Target, a bacterial carbonic anhydrase: MPANEIVGLLPGELFVHRNVANVVVHTDLNCLSVIQFAVDVLKVRHVMVVGHYGCGGVKAALNRDRTGLVDIWLRHVRDVHDKHLALVDTLPPERQHDRLCELNVLEQVANVCQTFVIQDAWQRAQPVTVHGWIYGLRDGLMRDLGFTVHRHEDLLPNYVAALAGLQA

Starting binder: DDVELLRELFAEFLREVRRRPDDDDDDGDSFWRALRAAAPALLDPLRERLPSDDSRFLLLFSDDDGNFAIIYRRR

Folding the sequences together gives this model.
């Protein structure tokens, strides 16, 4: 079947949206709309933020490539690097790319948790858990990064623990 | 538990989606074709192994070629 016949491809149990923004940022209405629909309308119990090792955009941010105009996503990843210089720059160069991929997922989990959608859901006691996972392109394994947040009060302590867990 | 099983199932799903790209995958049709072909590897085990109403989730996946979101809820 041609691609232009894929609308409604999956049953009412599975909804797929393409071209949701690369970074969960507070001003990205496409990503926020997807999160709001899932949480407020469909009442999902779990939100998984999923990155992957070997991400070229993360590599470009790590290398500080000077390509002139830098898109907003790349700037966000550079901010993640600047925030966590000690966790990245103390590693051998071959491990620095992997670490920044992991840190970017952790920061995106925190951004999802801080959206008005998630905060309002927790304030009304609606159960929703946010997870951070990372996919290995070479081995095909999905790894839990250990940053899981069930409620607002756990956000900061679990973030600190997840950062420490990366170094173990 | 249900989240650990989902993580394994989504990994298998991504392996199936990525196994399909070839020389003619530089248009949007190849993504949707690969997704549709791989969907049973995700949906069939979800229906069989995650029967609980608590098995409702949103996945936000970031990739070099684009992003996608998948929402699952049991009907």

All structures and binding outcomes described here come from computation, and none has been measured.

## Candidate 1: A11L and Y72N

Ala11, in the binder's first helix, only grazes the target's Tyr135, Gly140 and Met142, while Tyr72, in its second strand, rests on the target's Glu13 and Leu14. The pair of changes is predicted to bind far more weakly, so the starting design remains the baseline. The model finds no reliable placement for this binder. Leucine may crowd a tight spot, or asparagine may give up useful aromatic packing, but the two cannot be separated.

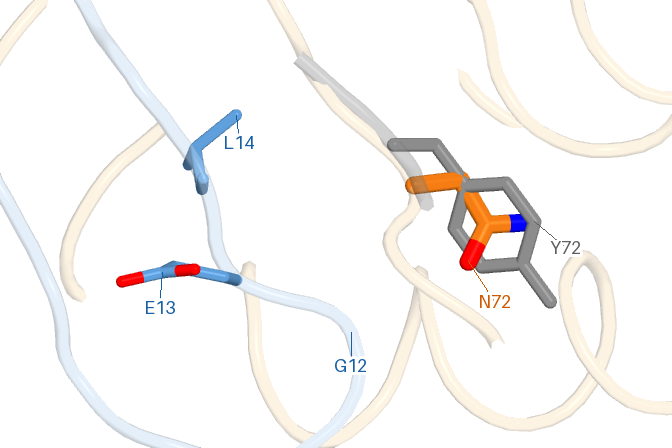
Y72N beside the target's Gly12, Glu13 and Leu14, with the old side chain gray, the new one orange and target residues blue. Throughout, dashed lines are the polar contacts of just the one model drawn; the description keeps to bonds found in a majority of the models.

## Candidate 2: L58F and S62D

Both positions lie in the binder's first strand. Leu58 nestles among the target's Val34, Ile35, Ala38 and Val47 and pairs its backbone with His46 and Met48; Ser62 pairs with the target's Val50. The calculation strongly disfavors the candidate, and the baseline stands. No dependable complex emerges. A bulky ring or a partly buried charge could each disrupt this strand pairing.

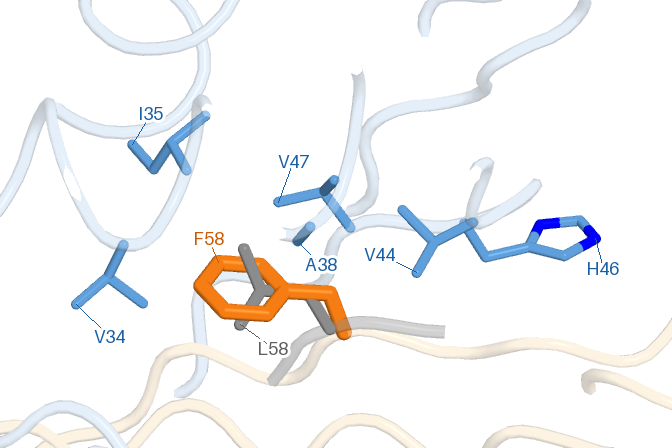
L58F among the target's Val34, Ile35, Ala38 and Val47.

## Candidate 3: R47T and R75Q

Arg47, in the binder's second helix, forms a salt bridge with the target's Glu13, and the terminal Arg75 lies against the target's Gly12 and Glu13. Predicted binding is weaker, and neither change is kept. Thr47 has no lasting contact, and Gln75 shifts to the target's Pro11. Removing positive charge around Glu13 is a plausible cost, though contacts also rearrange elsewhere.

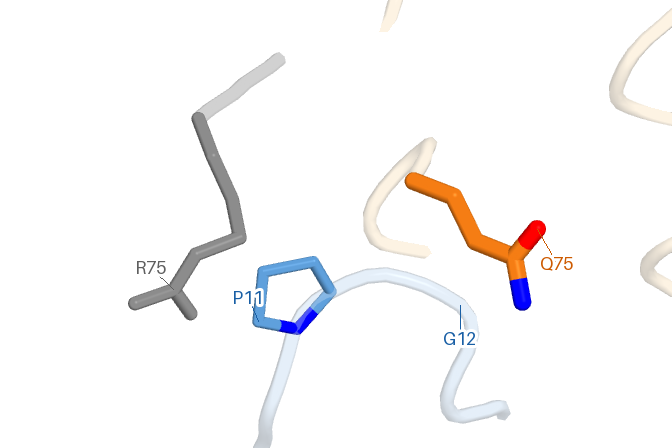
R75Q near the target's Pro11 and Gly12, with the old binder laid onto the new pose.

## Candidate 4: L6Y and A69G

The binder's Leu6, in the first helix, touches the target's Met48, and Ala69, in the second strand, pairs its backbone with the target's His17. This candidate is disfavored by the calculation and set aside. Tyr6 still reaches Met48, but Gly69 loses the pairing and merely brushes the target's Phe15. Glycine's flexibility may loosen the strand, although the tyrosine could contribute too.

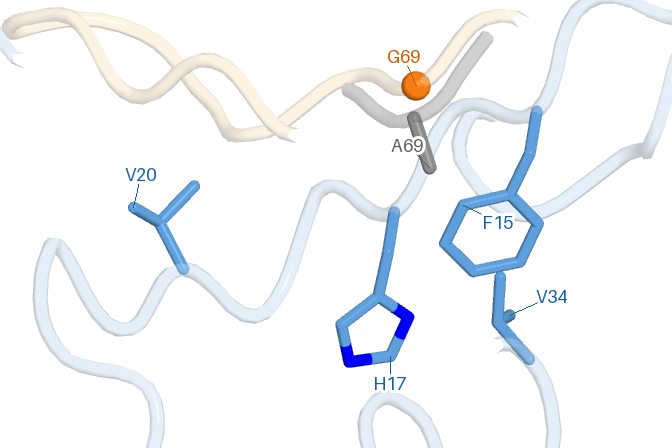
A69G with the target's Phe15, His17, Val20 and Val34.

## Candidate 5: R15K and I71V

From the first helix, the binder's Arg15 hydrogen-bonds with the target's Tyr135 and the backbone of Gly140. Ile71, in the second strand, pairs with the target's Phe15 and contacts Phe37, Ala38 and Leu42. Predicted binding is essentially unchanged, as is the baseline. Lys15 still lies against Gly140 without the hydrogen bonds, and Val71 loses only Phe37. Both sites seem to tolerate a conservative replacement.

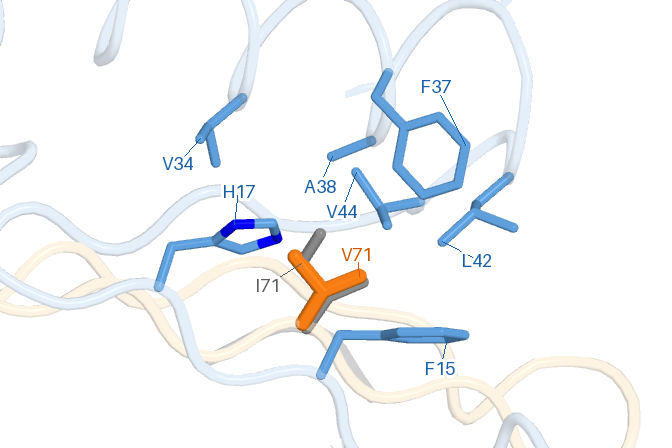
I71V facing the target's Phe15, Phe37, Ala38 and Leu42.

## Candidate 6: D63H

Asp63, in the loop between the binder's strands, hydrogen-bonds to the target's His52. With histidine here, the binder is predicted to bind more tightly, and this becomes the baseline. His63 now packs against His52, perhaps because a ring suits this site better than a carboxylate that is costly to strip of water. A salt bridge also appears between the binder's Asp29 and the target's Arg18, so the gain may not be wholly local.

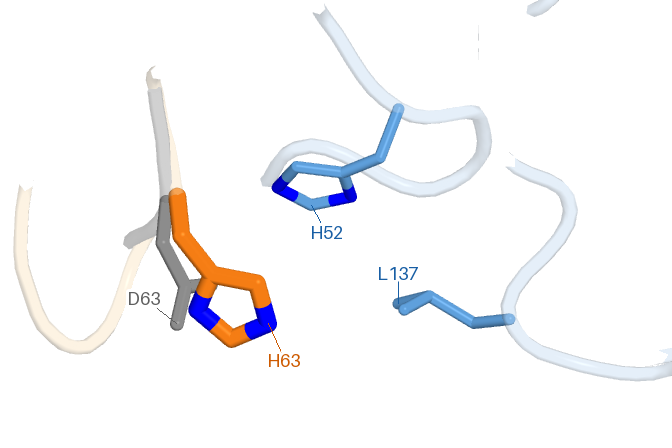
D63H next to the target's His52 and Leu137.

## Candidate 7: L59M and D64E

The binder's Leu59, in the first strand, sits on the target's Val50, while loop residue Asp64 touches the target's Cys55 and hydrogen-bonds with His52 and Gly56. The calculation rates the candidate level with the baseline, which is retained. Met59 extends to the target's Met48 and Trp133, whereas Glu64 keeps only the Gly56 bond. A gain and a loss may be cancelling.

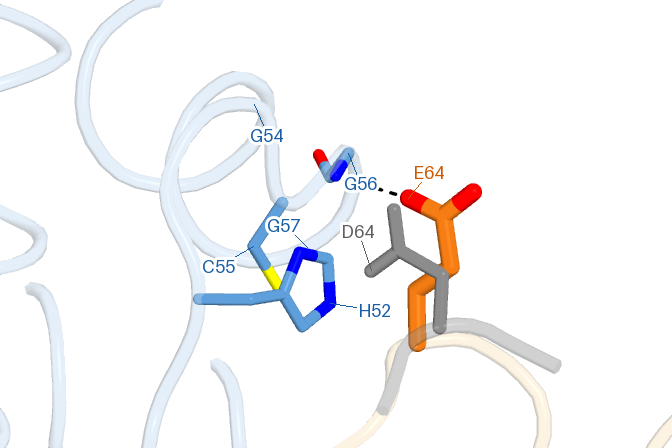
D64E near the target's His52, Cys55 and Gly56.

## Candidate 8: W32E and R56S

Trp32, in the binder's second helix, covers the target's Val16, His17 and Arg18. Arg56, just before the first strand, contacts the target's Lys43 and Val44 and pairs with Arg45 and His46, bringing its charge close to that of Arg45. Predicted binding hardly moves, and neither change is adopted. Glu32 forms a salt bridge with Arg18, and Ser56 keeps Val44 and the Arg45 pairing without the repulsion. Better electrostatics may offset the lost packing.

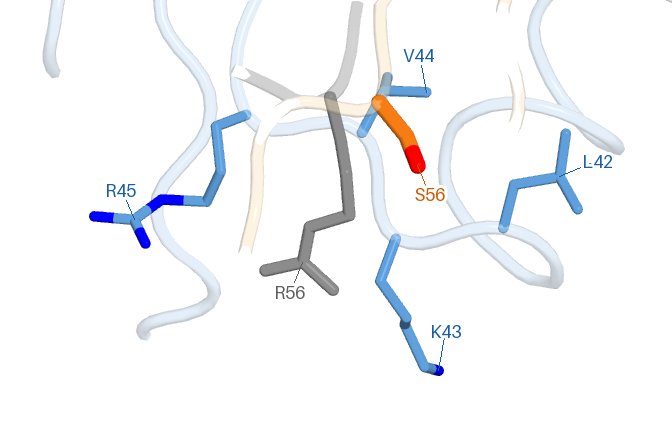
R56S alongside the target's Lys43, Val44 and Arg45.

## Candidate 9: R15L and D54Y

The binder's Arg15 bonds with the target's Tyr135 and Gly140, and loop residue Asp54 forms a salt bridge with the target's Arg45. The candidate is predicted to bind more weakly and is dropped. Leu15 only skims Tyr135, and Tyr54 leans on the target's His46 instead. Lys15 also lacked the hydrogen bonds without evident cost, so the lost Gly140 packing or salt bridge is the likelier cause.

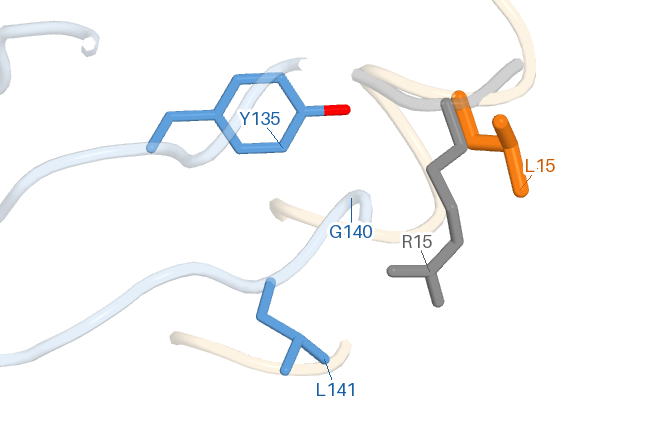
R15L by the target's Tyr135, Gly140 and Leu141.

## Candidate 10: V3I and D22E

Val3, near the start of the binder's first helix, touches the target's His46 and His131; loop residue Asp22 has no persistent partner. The calculation shows no real preference, so the baseline holds. Ile3 meets the same histidines and Glu22 stays off the target, which probably explains the lack of effect.

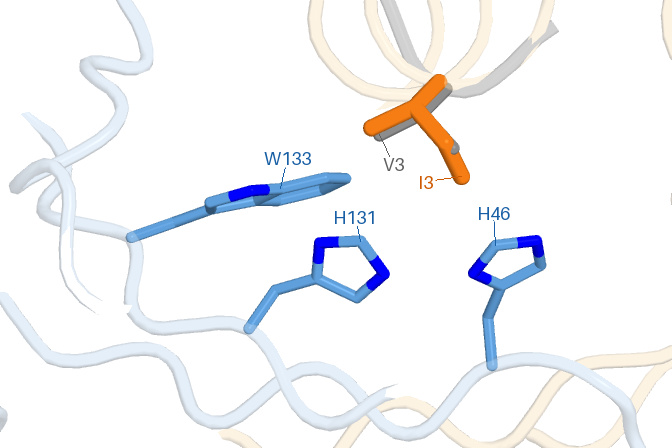
V3I against the target's His46, His131 and Trp133.

## Candidate 11: L14M and R15N

These neighbors in the binder's first helix share a patch: Leu14 rests on the target's Tyr135, and Arg15 bonds with Tyr135 and Gly140. The calculation favors the pair, and both join His63 in the baseline. Met14 stays on Tyr135, while Asn15 hydrogen-bonds to Tyr135 and the Gly140 backbone. The binder's Ala11 gains packing on the target's Met142, and the binder's Arg18 on Tyr135. The helix may seat more closely, though neither change can be credited alone.

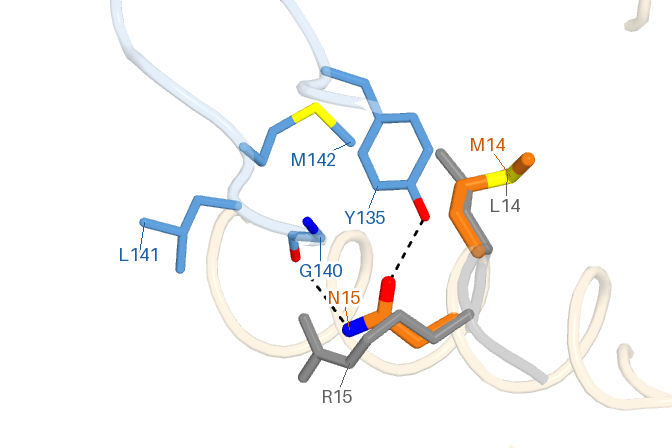
R15N and L14M with the target's Tyr135, Gly140 and Met142.

## Candidate 12: F61Y

Phe61, in the binder's first strand, lies against the target's Val50, His52 and Tyr135. Adding the hydroxyl weakens predicted binding, so phenylalanine stays. Tyr61 loses Tyr135, and the binder's nearby Asp64 loses its backbone bond to His52. The site probably has little room for a polar group at the ring's tip.

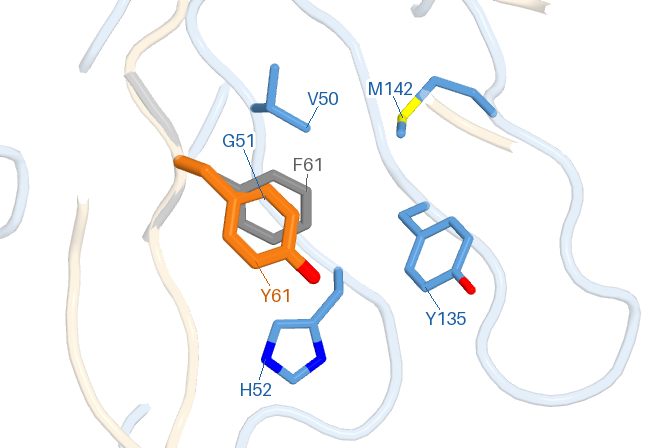
F61Y among the target's Val50, His52, Tyr135 and Met142.

## Candidate 13: W32H

The binder's Trp32 spans the target's Val16, His17 and Arg18. Histidine is disfavored by the calculation, leaving the baseline intact. His32 reaches only Arg18. Glu32 shed the same packing in candidate 8, but gained a salt bridge and came with R56S; the smaller ring seems to have no such compensation.

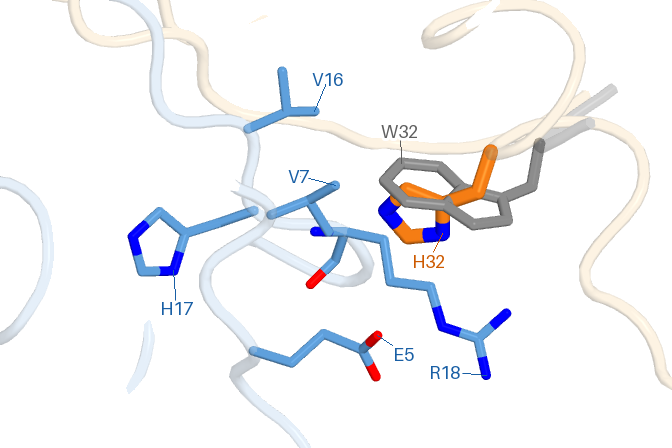
W32H near the target's Val16, His17 and Arg18.

## Candidate 14: L60M

Leu60, in the binder's first strand, contacts the target's Ile35 and pairs with Met48 and Val50. Methionine is predicted to bind about equally well and is not taken forward. Met60 preserves all these contacts, suggesting that either nonpolar side chain fits.

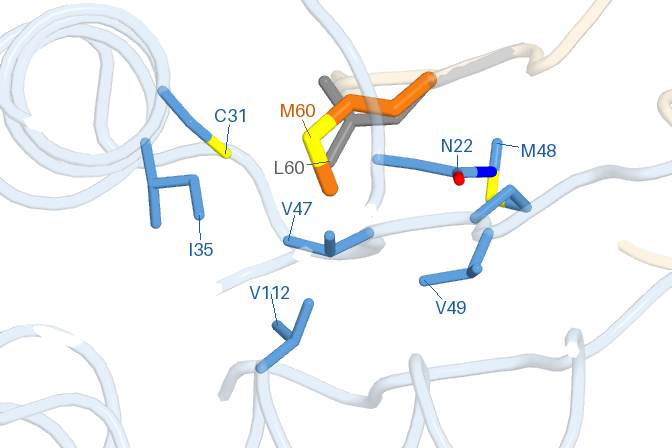
L60M with the target's Ile35, Met48 and Val49.

## Candidate 15: R36L and R73Q

The binder's Arg36, in the second helix, has no stable contact in this baseline. Arg73, just past the second strand, bonds with the target's Gly12 and Glu13 and touches Leu42. The predicted outcome is a tie, and the baseline remains. Leu36 picks up the target's Val7 and Val16, and Gln73 keeps the backbone bonds while adding Phe15. The contacts do not explain why this extra packing brings no gain.

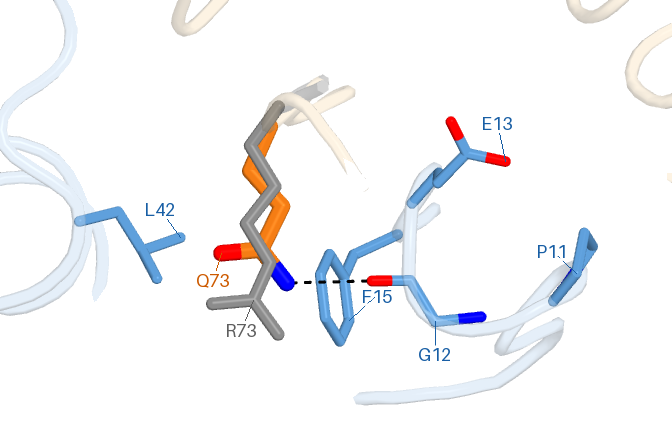
R73Q beside the target's Gly12, Glu13, Phe15 and Leu42.

## Candidate 16: R56S and R74P

The binder's Arg56 bonds to the backbone of the target's Lys43, touches Val44 and pairs with Arg45 and His46. Arg74, in the binder's tail, has no regular partner. The candidate is predicted to bind more tightly and becomes the baseline. Ser56 keeps the pairing and trades the Lys43 bond for another to the Arg45 backbone, while Pro74 just grazes the target's Glu13. Serine may suit this positively charged edge, and proline may stiffen the tail. R56S brought no net gain alongside W32E, so the credit stays unresolved.

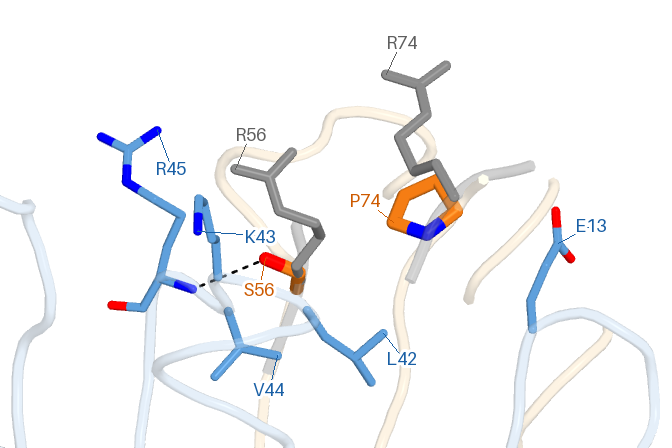
R56S and R74P with the target's Glu13, Lys43, Val44 and Arg45.

## The resulting design

Candidate 16 is the best overall, carrying L14M, R15N, R56S, D63H and R74P. It has a confidently modelled interface and is predicted to bind far more tightly than the starting design.

Final binder: DDVELLRELFAEFMNEVRRRPDDDDDDGDSFWRALRAAAPALLDPLRERLPSDDSSFLLLFSHDDGNFAIIYRPR

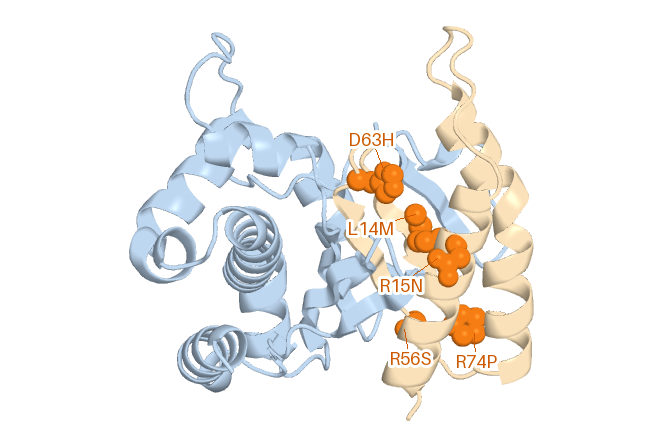
The whole final complex, with the target pale blue, the binder pale orange and side chains that differ from the start as orange spheres.

## What this target wants

The predictions favor a binder whose strands pair with the target's backbone along Arg45 to Val50 and Glu13 to Asn19. On those strands, they favor nonpolar side chains: Leu58 against the target's Val34, Ile35 and Ala38, leucine or methionine at 59 and 60, Phe61 near the target's Tyr135, and isoleucine or valine at 71. The binder's His63, packed on the target's His52, is the only gain traced to a single change.

Over the target's Tyr135 and Gly140, the favored binder combination is Met14 with a polar Asn15, and Ser56 is favored together with Pro74. The calculation also supports keeping the binder's Trp32 over the target's Arg18 and, less directly, Arg47 opposite the target's Glu13 and Asp54 opposite its Arg45.

Tyrosine at binder position 61 and histidine at 32 are each disfavored alone. The other warnings come from paired changes: glycine at 69, leucine at 15, removal of the Arg47 or Asp54 salt bridge and, most severely, A11L with Y72N and L58F with S62D.